# Recognition of a Lipoyl-Binding Domain by a Nanobody

The target is a lipoyl-binding domain-containing protein from Chryseobacterium.

Target sequence: MKIEEIRIPSMMGENVKVKKWYVKNNEMVKKNSLLVEIESGDFDMEINSNYSGKLKILLQEDSYGKTNDVLCTITY

Starting nanobody, numbered sequentially along its chain: QVQLQESGGGLVQAGGSLRLSCAASGNTSIIAAMGWYRQAPGKEREFVAGIRDTKTLYADSVKGRFTISRDNAKNTVYLQMNSLKPEDTAVYYCAAVSYFGAPEYWGQGTQVTVSS

Predicted complex (target, then binder):
Amino acid sequence: MKIEEIRIPSMMGENVKVKKWYVKNNEMVKKNSLLVEIESGDFDMEINSNYSGKLKILLQEDSYGKTNDVLCTITY
Amino acid sequence: QVQLQESGGGLVQAGGSLRLSCAASGNTSIIAAMGWYRQAPGKEREFVAGIRDTKTLYADSVKGRFTISRDNAKNTVYLQMNSLKPEDTAVYYCAAVSYFGAPEYWGQGTQVTVSS
């Protein structure tokens, strides 16, 4: 069992909104699945999965995080 | 694998200007955004500016003085630094973020020194 943590990239800064999850908590996702859109001001970024596995969401839609906060994990 | 190379750093008097460049090479198709960070001696690395497509983001401390831009044809980003202050003295790092969020890619850094 391996766990991949997907974190807010440092380029997004210290006030980052989780704009939209395209997948549900506990969903089985595939490599290259679109997971989440995050934003800081007018600057947005979409993050895809690099693994196939079970998704656990740690930062909910419409909540705020900062650089290196864990958005979700993928267990594979 | 993505490689980033900064250039354009140097010594400049307060009130002056410098233009930094960062060229990306390797598997550049996975790059979602690029930007600049800086680290002064004894301090943590801090965000300066980022660019994705035509959208830009700036740290409050540089807004209005620094401008980030991108030449999409050459996978190169620029940081135009105007009205430089001694507190802008730092090693400036180019960074890139992939569509997978990780890994983040970093250049080797270029020194900017602003004398009073």
């Amino acid at each position: 069992m391996k766990i991949e943590e997907i974190r807010i990239p440092s380029m997004m800064g210290e006030n980052v909104k989780v704009k939209k999850w395209y997948v549900k908590n506990n969903e089985m996702v595939k490599k290259n699945s679109l997971l989440v859109e995050i934003e800081s001001g007018d600057f947005d970024m979409e993050i895809n999965s690099n693994y196939s596995g079970k998704l656990k969401i740690l930062l909910q839609e419409d909540s705020y995080g900062k650089t290196n906060d864990v958005l979700c994990t993928i267990t594979y | 694998q993505v490689q980033l190379q900064e250039s354009g750093g140097g010594l400049v008097q307060a009130g002056g200007s410098l233009r930094l460049s960062c060229a990306a090479s390797g598997n550049t198709s996975i790059i979602a955004a690029m930007g600049w960070y800086r680290q002064a001696p004894g301090k943590e690395r801090e965000f300066v500016a980022g660019i994705r497509d035509t959208k830009t983001l700036y740290a409050d401390s540089v807004k209005g003085r620094f401008t980030i831009s991108r030449d999409n044809a050459k996978n190169t980003v620029y940081l135009q630094m105007n009205s430089l202050k001694p507190e802008d003295t730092a090693v400036y790092y180019c960074a890139a973020v992939s569509y997978f969020g990780a890994p983040e890619y970093w250049g080797q850094g270029t020194q900017v020194t602003v004398s009073s």

Every structure and binding outcome here comes from prediction rather than experiment.

## Contacts around target N48 and M11

The first variant is I51L+F100R, written as I51→L + F100→R. The binder's I51, in CDR2, only grazes target F43, while F100, in CDR3, rests against target N48, S49 and N50. Predicted affinity falls, and the starting design remains the parent, the best design so far. The variant has no reliable pose. Trading a ring for a flexible, charged chain may weaken the CDR3 contact, but either edit could be responsible.

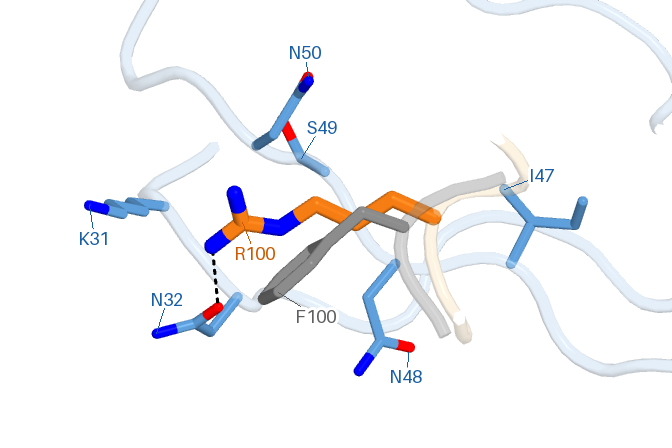
F100→R beside target N48, S49 and N50, with the old side chain gray, the new one orange and target residues blue. These views use one predicted model apiece and draw its polar contacts as dashes; the description keeps to bonds found in a majority of the models.

G35→D + A95→T alters small residues in CDR1 and CDR3, each just brushing target M11. The pair is predicted to destabilize the complex, and no dependable pose emerges. Larger, more polar groups may be unwelcome beside the hydrophobic methionine.

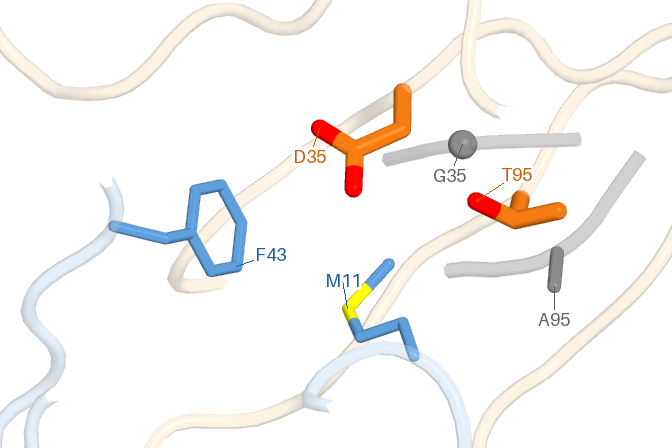
G35→D + A95→T near target M11 and F43.

E104→L replaces a CDR3 glutamate that lies against target P9 and hydrogen-bonds to target S10, including its backbone. The result is a poorer predicted binder whose placement is uncertain. Leucine's side chain cannot form hydrogen bonds, which probably matters here.

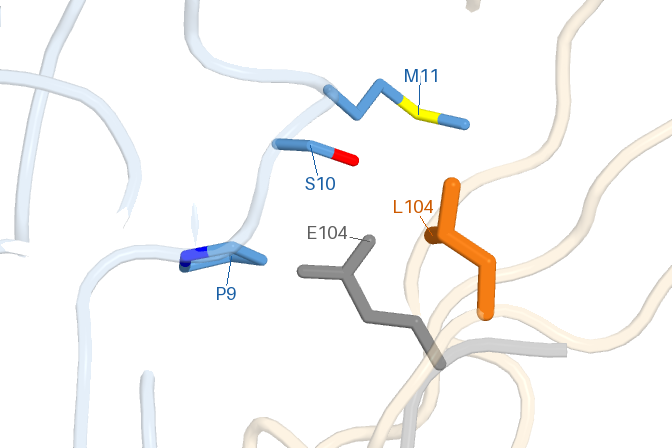
E104→L beside target P9, S10 and M11.

## Along the strands from target F43 to N48

L57→W enlarges a CDR2 residue that leans on target F43. Predicted affinity is about unchanged, so leucine stays. Tryptophan touches target D42 as well as F43, but framework Y37 loses its side-chain contacts with target S10, and framework F47 loses target M11. Gain and loss may cancel.

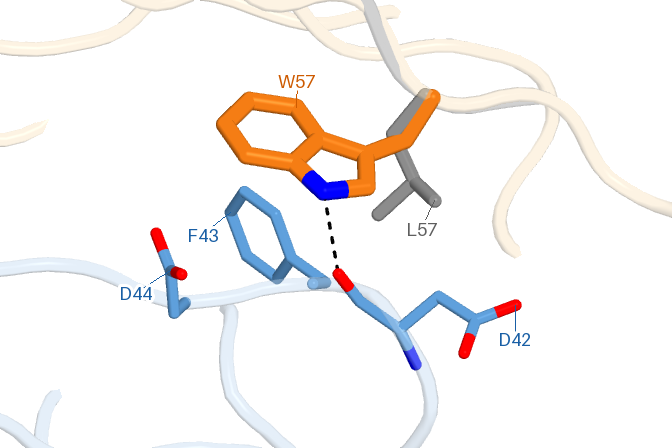
L57→W near target D42, F43 and D44, with the old binder laid onto the new pose.

Y99→F removes the hydroxyl from a CDR3 residue whose backbone hydrogen-bonds to the backbone of target N48. The variant scores level with the parent in prediction and is not kept. The backbone bond persists, and the hydroxyl appears dispensable.

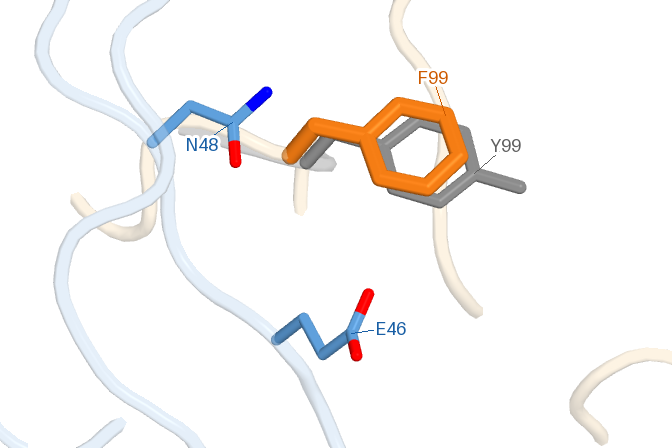
Y99→F beside target E46 and N48.

A32→Q lengthens a CDR1 residue that has no steady contact with the target. Predicted affinity rises sharply, and this variant becomes the parent. Glutamine lies against target M45 and hydrogen-bonds to the backbone of target E46, while the binder's R52 gains a salt bridge to E46. Glutamine seems well matched to an exposed strand, with methylenes for packing and an amide to meet the main chain.

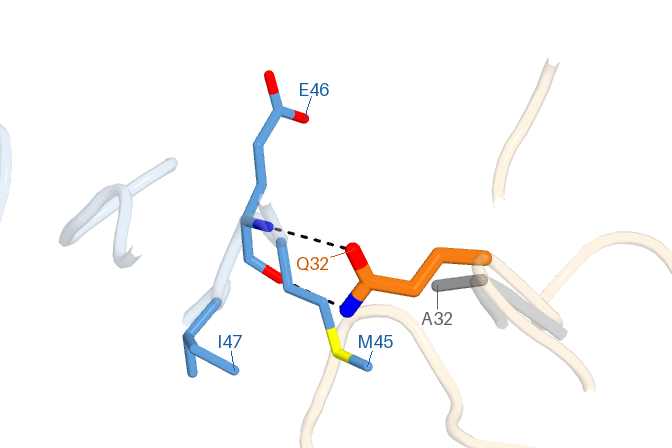
A32→Q beside target M45, E46 and I47.

Q32→V + L57→M changes both that glutamine, with its hold on target M45 and E46, and the leucine on target F43. This is a far poorer predicted binder. Valine hardly reaches M45 and makes no bond to E46, and the binder's R52 loses both of those residues. Methionine still covers F43, and new CDR3 packing on target N48 and R7 does not compensate. Losing the glutamine is the likelier cause, though the edits are not separated.

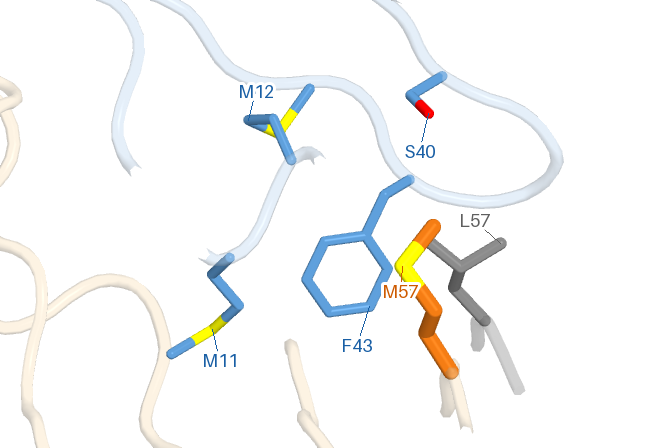
L57→M near target M11, M12, S40 and F43.

## CDR3 near target P9, and the CDR2 arginine

G101→D adds an acidic side chain to CDR3, where glycine lightly touches target P9 and I47. The edit is predicted to destabilize the complex. Aspartate meets target I6 and R7 and hydrogen-bonds to the R7 backbone, while the binder's R52 shifts its packing from target M45 to D44. These contacts do not readily explain the loss.

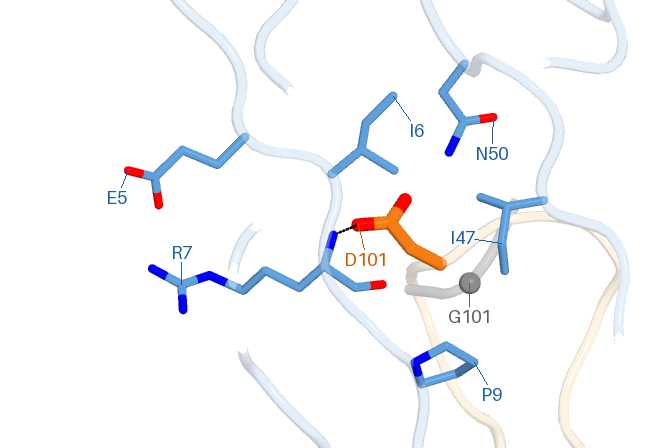
G101→D among target I6, R7, P9 and I47.

G101→K puts the opposite charge on the same glycine near target P9 and I47. Predicted affinity drops steeply. Lysine also reaches target I6 and R7, and R52 again leaves target M45. Since both charges fare badly, the loop may need glycine's small size or backbone freedom.

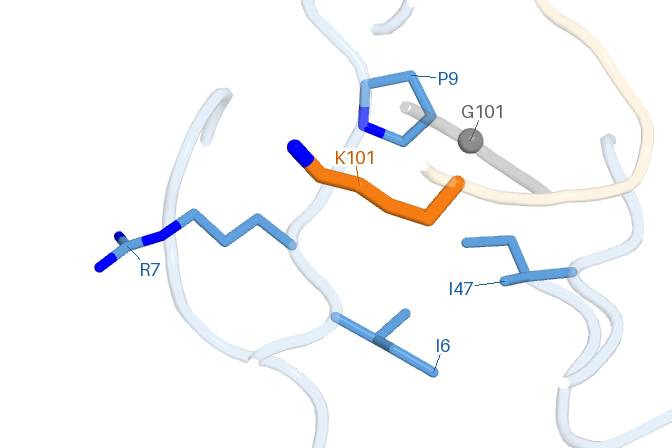
G101→K among target I6, R7, P9 and I47.

R52→G + A95→F removes a CDR2 arginine and enlarges the alanine that skims target M11. The arginine packs against target F43 and M45, bonds to the D44 backbone, and forms salt bridges with D44 and E46. The variant scores below the parent in prediction. Glycine retains only a faint touch on F43, and the binder's K55 trades its D44 salt bridge for a bond to the target D42 backbone. F95 settles on M11 as Y37 stops packing there. Lost charge pairing is a plausible cause, but the added ring may contribute.

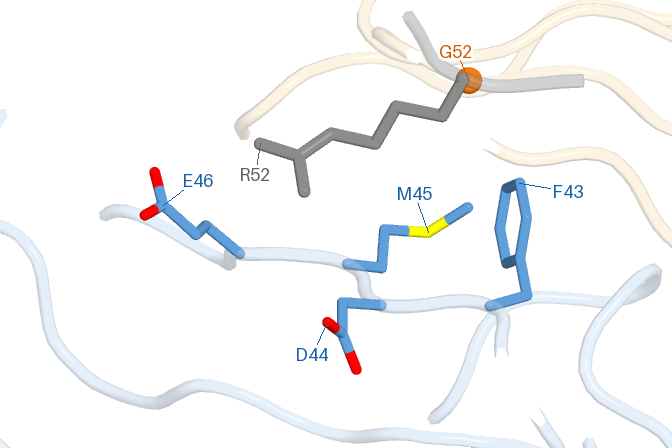
R52→G beside target F43, D44, M45 and E46.

## Target N48 and the surface around F43

Y99→R + F100→I changes the tyrosine backbone-bonded to target N48 and the phenylalanine lying over target N48, S49 and N50. Together the edits are predicted to stabilize the complex, and both pass into the new parent. R99 keeps the backbone bond, packs against N48 and pairs with target E46, which R52 gives up along with M45. I100 touches N48 and N50. The binder's G101 adds a backbone bond to N48, and A102 meets target P9. A closer fit of the whole loop may explain the gain, which cannot be assigned to either edit.

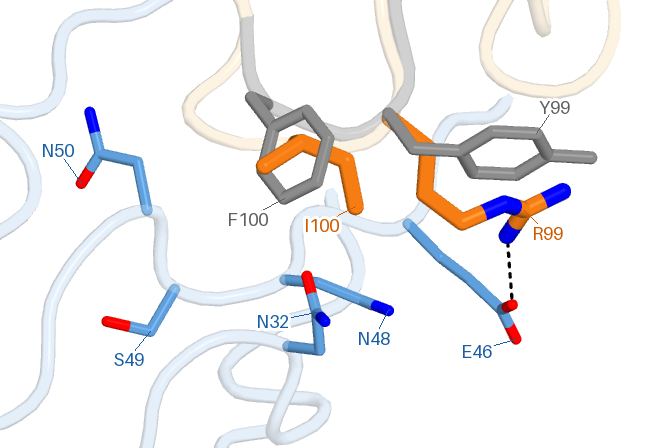
Y99→R + F100→I near target E46, N48, S49 and N50.

R52→K shortens the basic residue that now packs against target F43 and D44, holding D44 by a salt bridge and a bond to its backbone. Predicted affinity holds steady, and arginine is retained. Lysine loses the bond to the backbone but keeps the salt bridge and packing, and also touches target M45. Positive charge on a long chain seems sufficient.

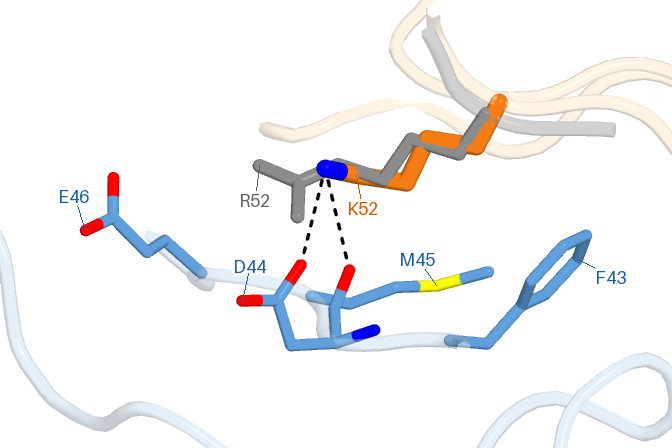
R52→K beside target F43, D44, M45 and E46.

L57→R places a charge at the leucine resting on target F43. The variant is a better predicted binder and takes over as parent. Arginine preserves the F43 contact and hydrogen-bonds to the backbone of target M11, while R52 regains its salt bridge to target E46 and stops packing on D44. The likely advantage is a chain long enough to lie along the ring and still deliver a hydrogen-bond donor to the main chain.

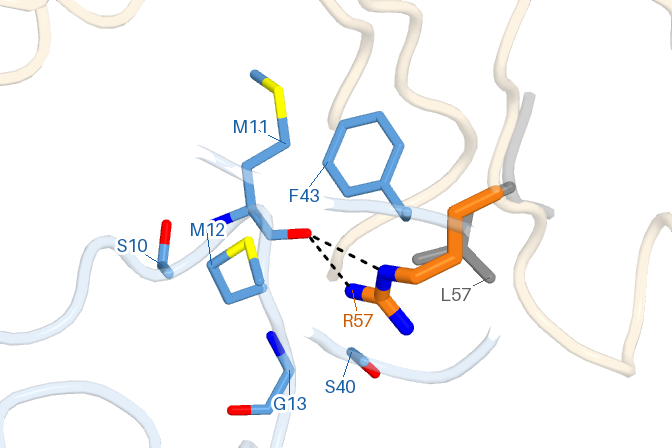
L57→R near target M11, M12, G13 and F43.

## The CDR loops at target N48 and M11

G101→S adds a small polar side chain to the glycine, now backbone-bonded to target N48. In prediction it scores far below the parent. Serine keeps that bond and touches target I6, but contacts disappear elsewhere: Y37's side-chain bond to target S10, R52's salt bridge to target E46 and I100's packing on N48. Even a small substituent may disturb how the loop sits.

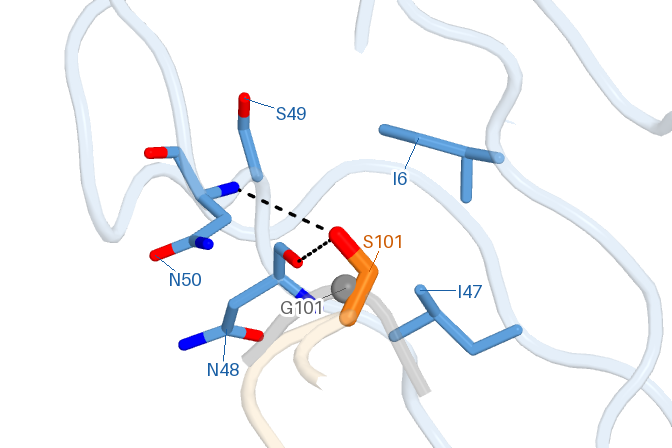
G101→S near target I6, I47, N48 and N50.

G35→R introduces a long, basic side chain at the CDR1 glycine that grazes target M11. Predicted affinity falls sharply, with no trustworthy pose. Together with the earlier variant containing aspartate here, this suggests little room, or little tolerance for charge, next to M11.

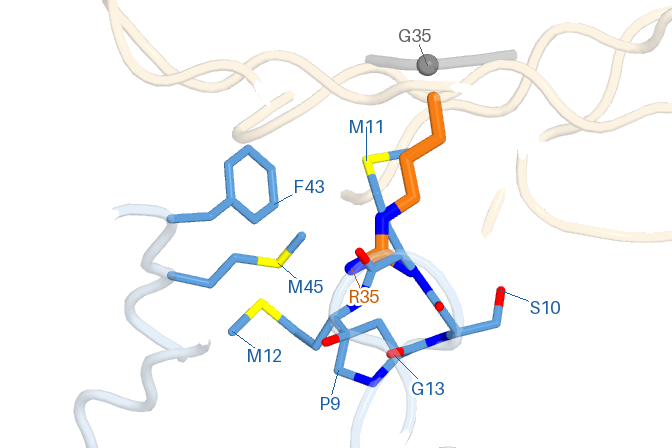
G35→R near target S10, M11, F43 and M45, with the variant laid onto the earlier design's pose.

R99→F replaces the arginine that pairs with target E46, packs against target N48 and bonds to it through the backbone. The predicted complex is about as stable as before, and the parent stands. Only the backbone bond survives, and K55 also loses its salt bridge to target D44. The main chain appears to matter most at position 99, which hints that the earlier paired gain owed little to arginine's charge.

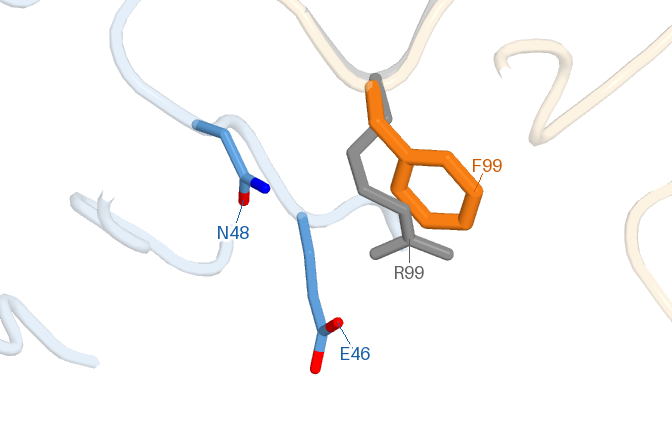
R99→F beside target E46 and N48.

R57→W exchanges the arginine that spans target F43 and the backbone of target M11. The edit is predicted to destabilize the complex severely. Tryptophan packs against both residues but makes no hydrogen bond, and the binder's F47 loses M11, as it did with the earlier tryptophan. This ring matches leucine yet trails arginine, suggesting that packing cannot replace the polar contact.

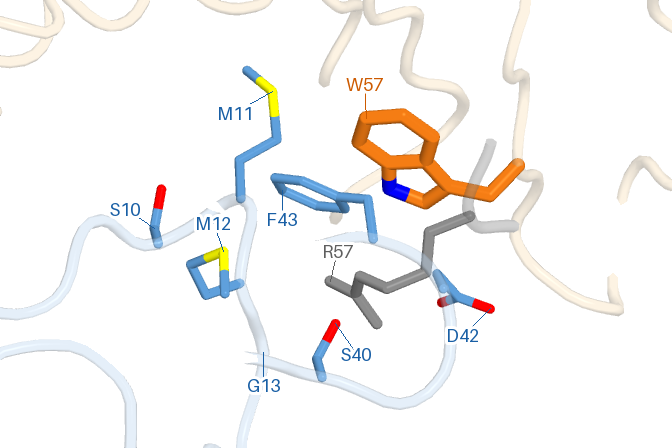
R57→W near target M11, M12, D42 and F43.

G101→N gives an amide to the glycine backbone-bonded to target N48. The outcome is a much poorer predicted binder. Asparagine keeps the bond, touches target I6 and N50, and bonds to the N50 backbone. The added contacts do not account for the fall, which again suggests a need for glycine itself.

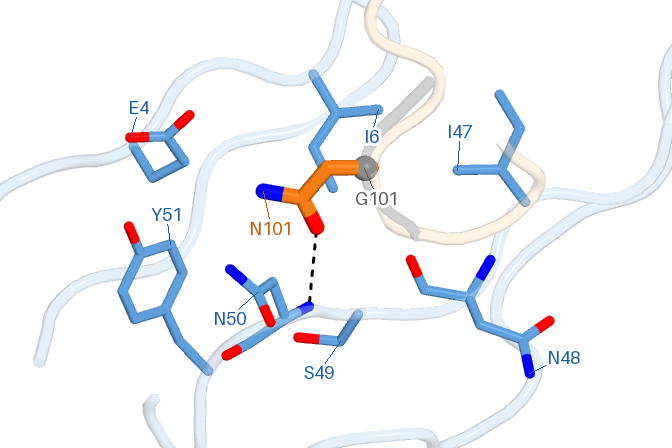
G101→N near target I6, N48, S49 and N50.

## The whole interface

The best design overall carries A32→Q + L57→R + Y99→R + F100→I. It is a far better predicted binder than the starting nanobody, and its interface is modelled with confidence.

Final sequence: QVQLQESGGGLVQAGGSLRLSCAASGNTSIIQAMGWYRQAPGKEREFVAGIRDTKTRYADSVKGRFTISRDNAKNTVYLQMNSLKPEDTAVYYCAAVSRIGAPEYWGQGTQVTVSS

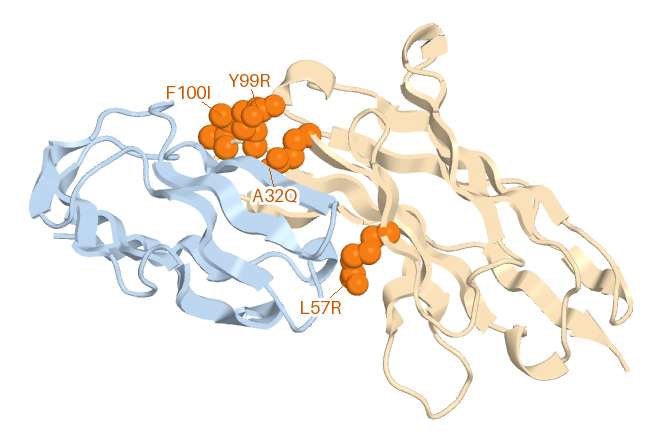
The final complex, with the target pale blue, the binder pale orange and side chains that differ from the start as orange spheres.

The predictions favor a binder that combines packing with hydrogen bonds to the target's exposed backbone. Glutamine at binder position 32 does this at target M45 and E46, and arginine at 57 does it at target F43 and M11. Position 52 suits arginine or lysine facing the acidic target D44, with K55 alongside. Around target P9, S10 and M11, the models retain Y37, F47 and V97 for packing and favor the hydrogen-bonding E104 over leucine.

At target N48, the binder's backbone at 99 and 101 supplies the hydrogen bonds. Position 99 accepts aromatic or basic side chains, and isoleucine serves at 100, although it is never tested as a single edit. The predictions argue against replacing G101, placing charged side chains at 35 beside target M11, or giving up the polar contacts at 32, 57 and 104 for hydrophobic bulk.